Scientist: The starting design is a nanobody against a tRNA methyltransferase from Vulcanibacillus modesticaldus, possibly just one domain of it.

Target: MNSKLNPITRKFVNQRINTITPAELINLANQYHIPLSIEEAVNIIRILRKEKINIANKHQIMRLIKKIEKVVPPKTFKKIINLLKQF

Starting nanobody: QVQLQESGGGLEQAGDSLRLSCAASGLTLSLYDMGWFRQAPGKEREFVAYISSGGSFTYYTNSVKGRFTISRDNAKNTVYLQMNSLKPEDTAVYYCARMRNAILFSPESEPDYWGQGTQVTVSS

This is the structural model for those sequences.
């Protein structure tokens, strides 16, 4: 996985993650074969909206990942982590 | 059979406005992020605009910011590109595209389906 993002890609990703809705998250997750219930998607977005996210902030991302683990089934969480490792 | 069909292209004068439409058949657009790309003669196809599946996020290449607006009407299974203040350098074939919904990818990432294209020509 390439570990560096060019400035345009990082700006795009930051804007996307800070605006994504529960319905859009479900659509995105389905394309990666990670089915989310409406309740799970709402809970994830609620976590993401409590602060402005910068994907370059590793401490922030690790903290968010720990919170997300608590609102999805373990099998779903494992799929999320495997996906994130590819990036 | 999946098809994306652009329409609304034509010959315009610089400073005019034009609205492109992209109608889908064989797929439900509300499930997908969508984009517009363009290709001028002798050039590579380039990204123009991006819209998320629910419409909450849009993104534009610098040369069209403030002049072009991407929108969607999911009930009509259609995506639009409103092009204001047209310039001769906007002359190109415009393509609607179904984007891969990737949170960590750039907006220029390869779409997984292309429309047929519609010609826009802007004279000075």
């Amino acid at each position: 996985m390439n570990s560096k993002l060019n400035p345009i890609t990082r700006k795009f990703v930051n804007q996307r993650i800070n605006t994504i809705t529960p319905a859009e998250l479900i659509n995105l997750a389905n394309q990666y074969h990670i089915p989310l219930s409406i309740e799970e998607a709402v809970n994830i977005i609620r976590i993401l909206r409590k602060e402005k996210i910068n994907i370059a902030n590793k401490h922030q991302i690790m903290r968010l990942i720990k919170k997300i683990e608590k609102v999805v089934p373990p099998k779903t969480f494992k799929k999320i982590i495997n996906l994130l490792k590819q990036f | 059979q999946v098809q994306l069909q652009e329409s609304g292209g034509g010959l315009e004068q610089a400073g005019d406005s034009l609205r492109l439409s992209c109608a889908a058949s064989g797929l439900t657009l509300s499930l997908y992020d969508m984009g517009w790309f363009r290709q001028a003669p002798g050039k590579e196809r380039e990204f123009v605009a991006y819209i998320s599946s629910g419409g909450s996020f849009t993104y534009y290449t610098n040369s069209v910011k403030g002049r072009f607006t991407i929108s969607r009407d999911n009930a009509k299974n259609t995506v639009y590109l409103q092009m204001n203040s047209l310039k001769p350098e906007d002359t190109a074939v415009y393509y609607c595209a179904r984007m891969r919904n990737a949170i960590l990818f750039s907006p220029e990432s390869e779409p997984d389906y292309w429309g047929q294209g519609t010609q826009v020509t802007v004279s000075s």

How does it sit?

Colleague: Numbering each chain sequentially, without an antibody scheme, the binder's CDR2 hydrogen-bonds to target Glu24 and covers Phe12 with aromatic rings. CDR1 reaches target Arg16, Asn27 and Gln31, while CDR3 lies against hydrophobic residues including Leu28 and Phe87. All structures and binding effects here are model predictions, and experiments might disagree.

Scientist: The first step combines the binder substitutions p.Asp33Glu and p.Gly55Arg. Asp33 forms a salt bridge with target Arg16, and Gly55's backbone bonds to target Glu24. What happens?

Colleague: Predicted binding is reduced, with no reliable placement of the binder. The charges look complementary, but the longer side chains may not fit. Either could be responsible.

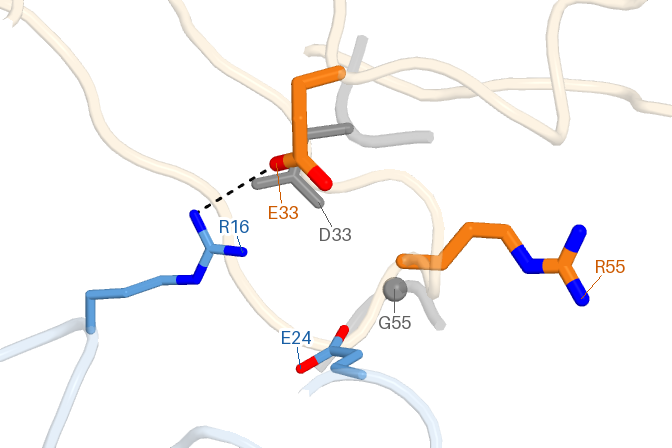
Substitutions p.Asp33Glu and p.Gly55Arg, with old side chains gray, new ones orange, and target Arg16 and Glu24 blue. In every panel, a dashed line is a polar contact in that particular model; the discussion ignores those that don't recur across predictions.

Scientist: And p.Tyr59Phe? This CDR2 tyrosine rests against target Phe12.

Colleague: It reduces predicted binding and leaves the pose uncertain. Only a hydroxyl is removed, and the contacts don't explain the loss.

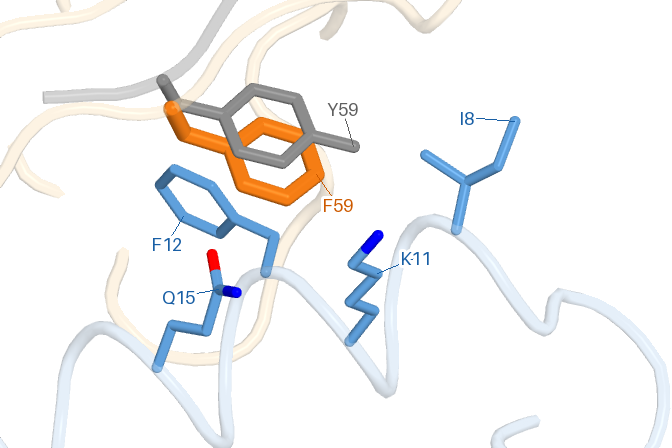
Substitution p.Tyr59Phe beside target Ile8, Lys11, Phe12 and Gln15.

Scientist: In CDR1, Leu31 bonds to target Gln31 through its backbone. What does p.Leu31His do?

Colleague: Predicted binding is essentially unchanged, so leucine stays. Histidine only grazes target Asn27 and Gln31, suggesting this side chain contributes little.

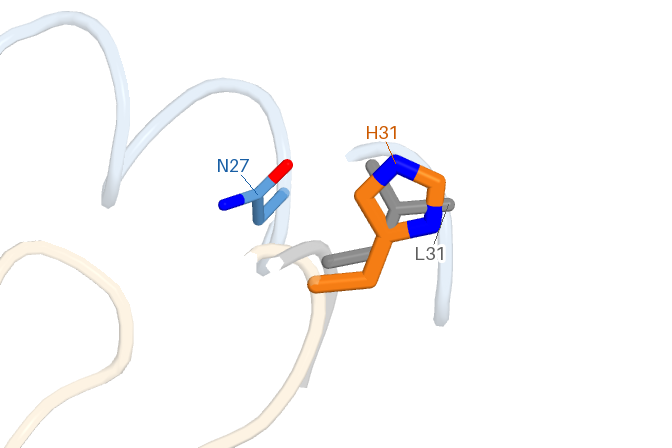
Substitution p.Leu31His near target Asn27.

Scientist: Next is p.Gly54Ala in CDR2, where the backbone bonds to target Glu24.

Colleague: That leaves predicted binding about the same, and glycine stays. Alanine keeps the bond and leans against Glu24, but binder Gly55 and Ser56 lose their backbone bonds to it, and Ser30 loses its bond to target Asn27. Gain and losses may cancel.

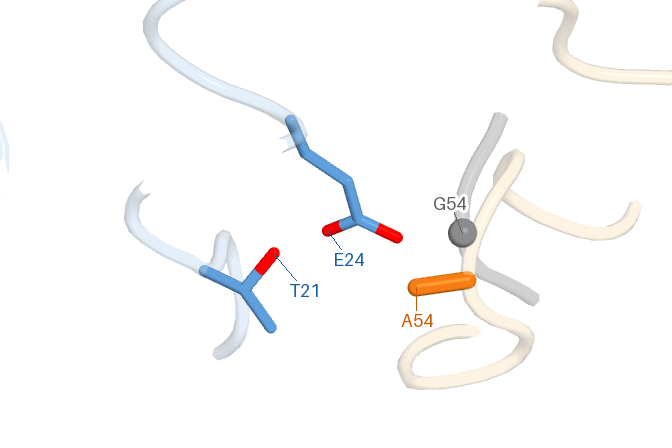
Substitution p.Gly54Ala near target Thr21 and Glu24.

Scientist: What about p.Ser56Thr? Ser56 bonds to target Thr19's backbone and holds Glu24 through both backbone and side chain.

Colleague: Predicted binding is reduced, and no dependable pose emerges. Threonine retains a hydroxyl, but its extra methyl may crowd this closely bonded turn.

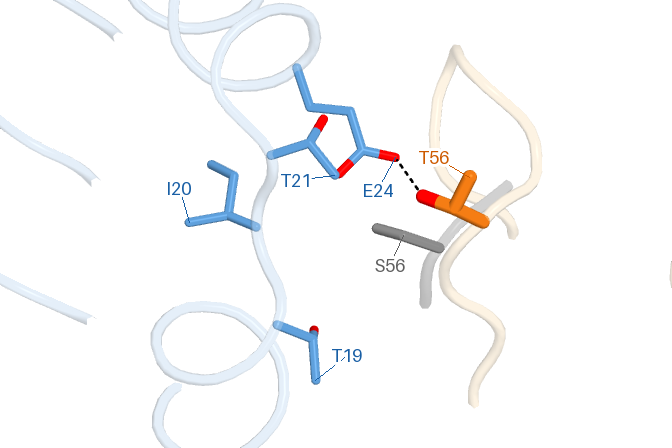
Substitution p.Ser56Thr beside target Thr19, Ile20, Thr21 and Glu24.

Scientist: Now p.Leu31Asn with p.Ala102Pro. Leu31 has its backbone bond to target Gln31, and Ala102 in CDR3 brushes target Phe12, Leu28 and Tyr32.

Colleague: Together they reduce predicted binding, leaving the binder's position unclear. Proline might constrain CDR3 awkwardly, though this step cannot separate the two.

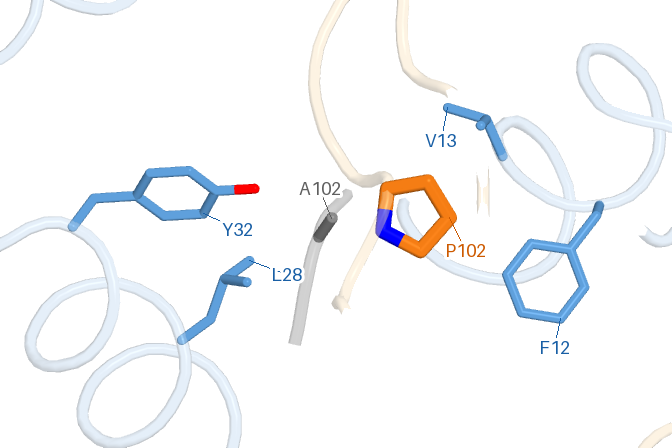
Substitution p.Ala102Pro among target Phe12, Val13, Leu28 and Tyr32.

Scientist: Binder Tyr50 in CDR2 lies against target Phe12. How does p.Tyr50Leu fare?

Colleague: Predicted binding is reduced, without a trustworthy pose. Leucine is hydrophobic but probably cannot replace a broad, flat ring. The starting design remains the best design so far.

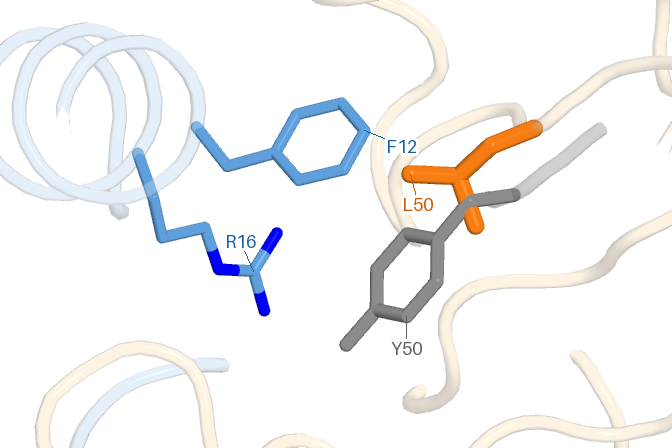
Substitution p.Tyr50Leu near target Phe12 and Arg16.

Scientist: Then comes p.Phe57Asn, replacing a CDR2 ring that contacts target Phe12, Gln15 and Arg16.

Colleague: Predicted binding is improved, making this the best design so far. Asn57 nestles against Gln15 and hydrogen-bonds to it. New backbone bonds also join binder Thr58 to target Gln15, Ala102 to Arg16, and Ile103 to Tyr32. A compact amide seems to suit this polar spot and may let both loops settle.

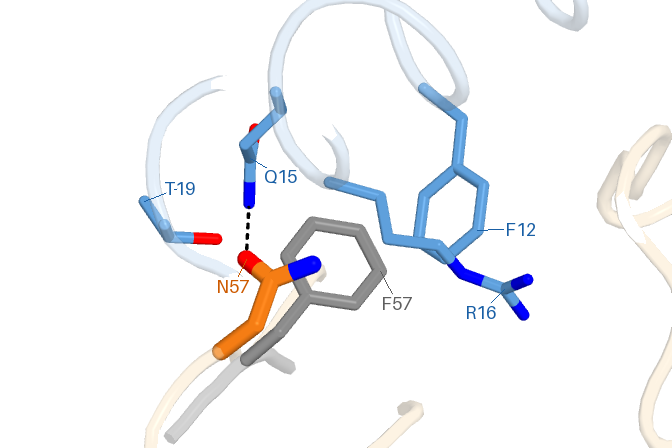
Substitution p.Phe57Asn beside target Phe12, Gln15, Arg16 and Thr19.

Scientist: From there, what about p.Asn57Ser with p.Ser106Gln? Asn57 holds target Gln15, while Ser106 in CDR3 now only skims target Thr9.

Colleague: The pair reduces predicted binding, and the pose becomes unreliable. Serine may be too short to reach Gln15, or glutamine too bulky at 106.

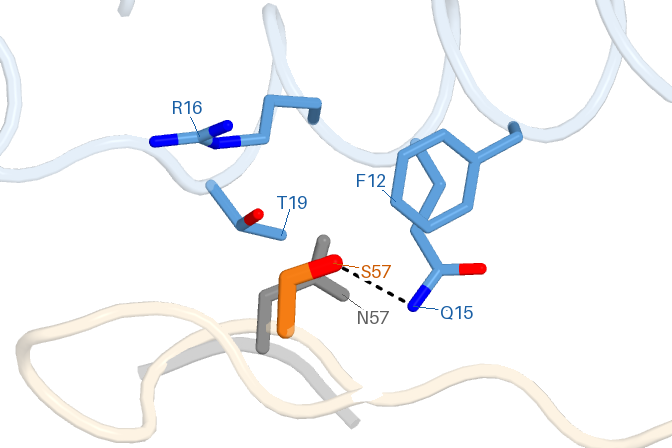
Substitution p.Asn57Ser beside target Phe12, Gln15, Arg16 and Thr19.

Scientist: The next step pairs p.Tyr50Gln with p.Glu108Gly. Tyr50 meets target Phe12, and Glu108 in CDR3 has no consistent partner.

Colleague: Predicted binding is sharply reduced, with no settled pose. Losing the ring is a plausible cause, although glycine could also loosen CDR3.

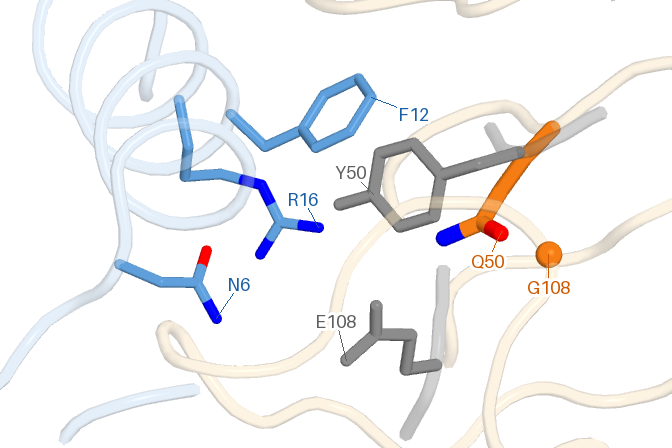
Substitutions p.Tyr50Gln and p.Glu108Gly with target Asn6, Phe12 and Arg16.

Scientist: And p.Tyr50Asn alone, changing that same contact with target Phe12?

Colleague: There is a large reduction in predicted binding, and the binder cannot be placed with confidence. A small amide probably covers Phe12 poorly. The best design so far still differs from the start only by Asn57.

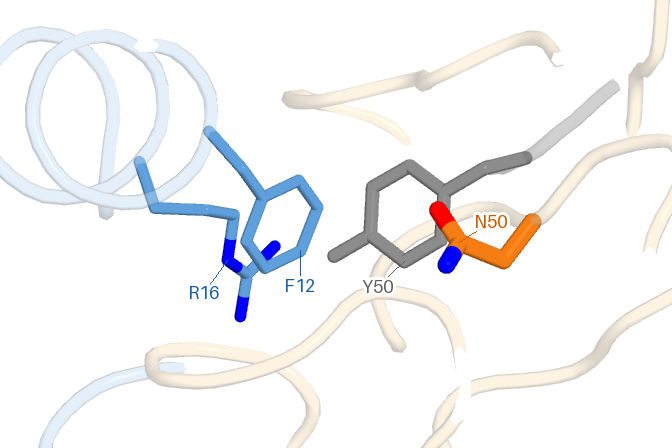
Substitution p.Tyr50Asn near target Phe12 and Arg16.

Scientist: What does p.Ile103Leu do? This CDR3 residue touches target Leu28, Tyr32, Leu83 and Phe87, with a backbone bond to Tyr32.

Colleague: It improves predicted binding and is carried forward. Leucine gives up Leu28 but keeps the other contacts and adds a backbone bond to target Arg16, which binder Asn101 now bonds to as well. Branching farther from the backbone may let the loop reach Arg16 while still filling the hydrophobic patch.

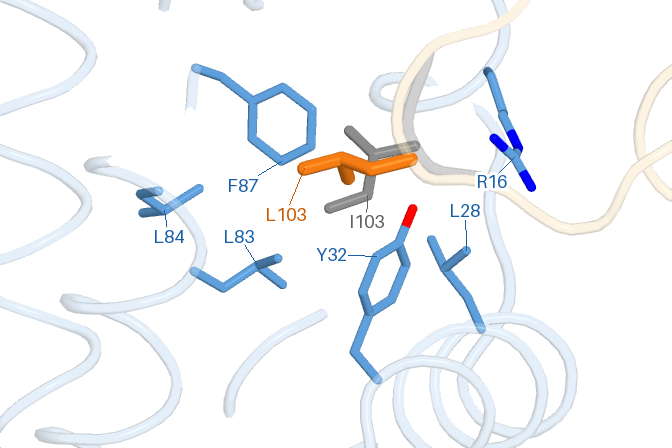
Substitution p.Ile103Leu among target Arg16, Leu28, Tyr32, Leu83, Leu84 and Phe87.

Scientist: Next are p.Leu31Asn and p.Gly54Ser. Leu31 now just brushes target Asn27, and Gly54's backbone bonds to target Glu24.

Colleague: Predicted binding is reduced, so both are dropped. Asn31 stays marginal, while Ser54 keeps the backbone bond and adds a side-chain bond and close contact with Glu24. Binder Ser106 gains contact with target Thr9, and Asn101 loses contact with target Gln31. These contacts don't clearly explain the decline.

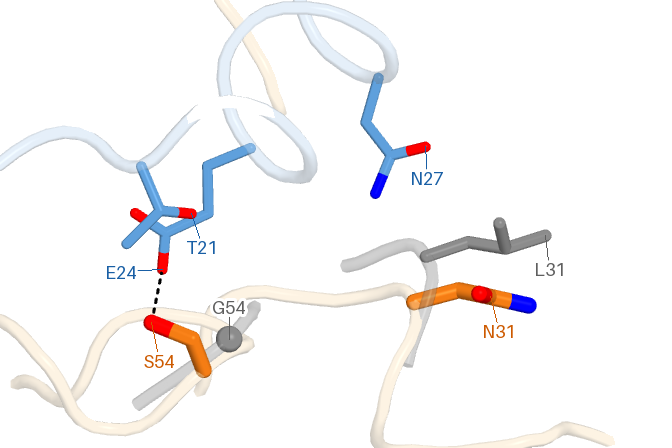
Substitutions p.Gly54Ser and p.Leu31Asn with target Thr21, Glu24 and Asn27.

Scientist: Now p.Tyr59Phe comes with p.Leu104Ile. Tyr59 touches target Lys11 and Phe12, while Leu104 in CDR3 touches target Met1, Leu5, Val13 and Phe87.

Colleague: Predicted binding is improved, and both join the best design so far. Phe59 keeps its contacts and adds target Ile8, Ile104 retains only Leu5 and Phe87, and binder Asn57 gains contact with target Thr19. The fit to these hydrophobic surfaces may be better, but neither substitution can take the credit. Phe59 alone reduces predicted binding in the starting design, so context may matter.

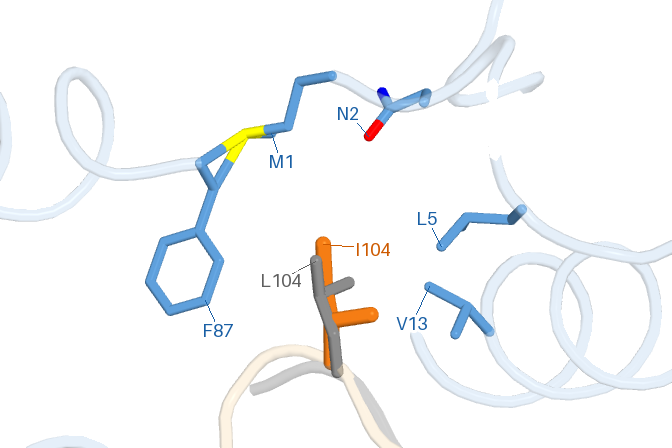
Substitution p.Leu104Ile among target Met1, Asn2, Leu5, Val13 and Phe87.

Scientist: What about p.Ala102Pro by itself? Ala102's backbone now bonds to target Arg16.

Colleague: Predicted binding is greatly reduced. Proline loses that bond and only grazes target Leu28 and Tyr32. Binder Asn101 loses its Arg16 bond and its Leu28 contact, while Asn57 shifts to touch Arg16 and hydrogen-bond to Thr19. Proline's rigid ring probably distorts the stretch of CDR3 that holds Arg16.

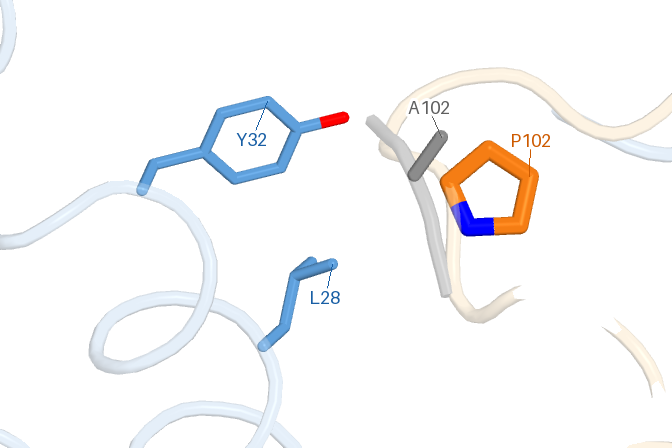
Substitution p.Ala102Pro near target Leu28 and Tyr32.

Scientist: And p.Tyr50Arg, at the ring lying against target Phe12?

Colleague: It strongly reduces predicted binding, with no credible pose. Like the other replacements here, arginine lacks an aromatic ring, and its charge may also repel target Arg16.

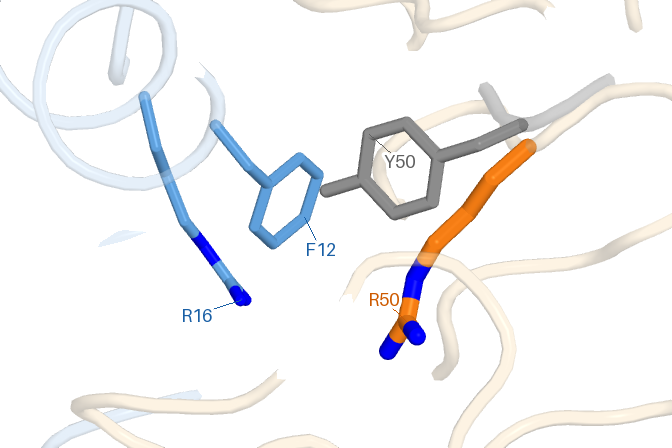
Substitution p.Tyr50Arg near target Phe12 and Arg16.

Scientist: Which design is best overall?

Colleague: The one carrying p.Phe57Asn, p.Tyr59Phe, p.Ile103Leu and p.Leu104Ile. Its predicted binding is much improved over the start, with moderate confidence in the interface.

Final nanobody: QVQLQESGGGLEQAGDSLRLSCAASGLTLSLYDMGWFRQAPGKEREFVAYISSGGSNTFYTNSVKGRFTISRDNAKNTVYLQMNSLKPEDTAVYYCARMRNALIFSPESEPDYWGQGTQVTVSS

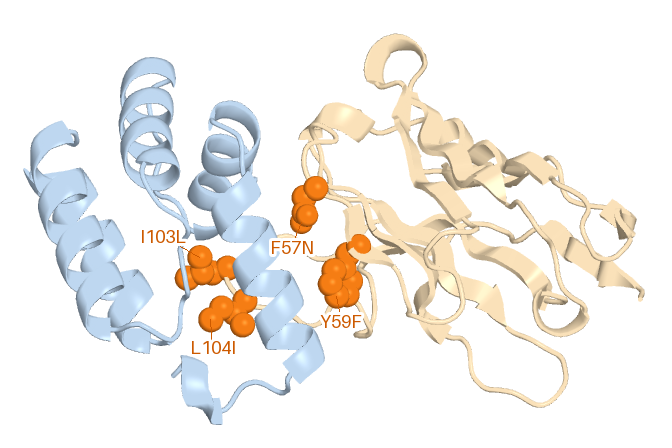
The whole final complex, with the target pale blue, the binder pale orange, and side chains differing from the start as orange spheres.

Scientist: So what does this target want from a binder?

Colleague: The predictions favor hydrophobic cover for target Phe12, from binder Tyr50, Phe59, Phe105 and Pro107. They also favor aliphatic side chains at binder 103 and 104, with leucine against target Tyr32, Leu83 and Phe87, and isoleucine against Leu5 and Phe87.

Polar partners complete the interface. Target Gln15 suits an amide at binder 57. Target Arg16 takes a salt bridge from Asp33 and hydrogen bonds from Asn101 and the backbone at 102 and 103. Target Glu24 is held by small residues, Ser52, Gly54 and Ser56.

The predictions argue against the nonaromatic replacements tried at binder 50, proline at 102 and branching at 56, and extra bulk at 54 brings no modelled gain.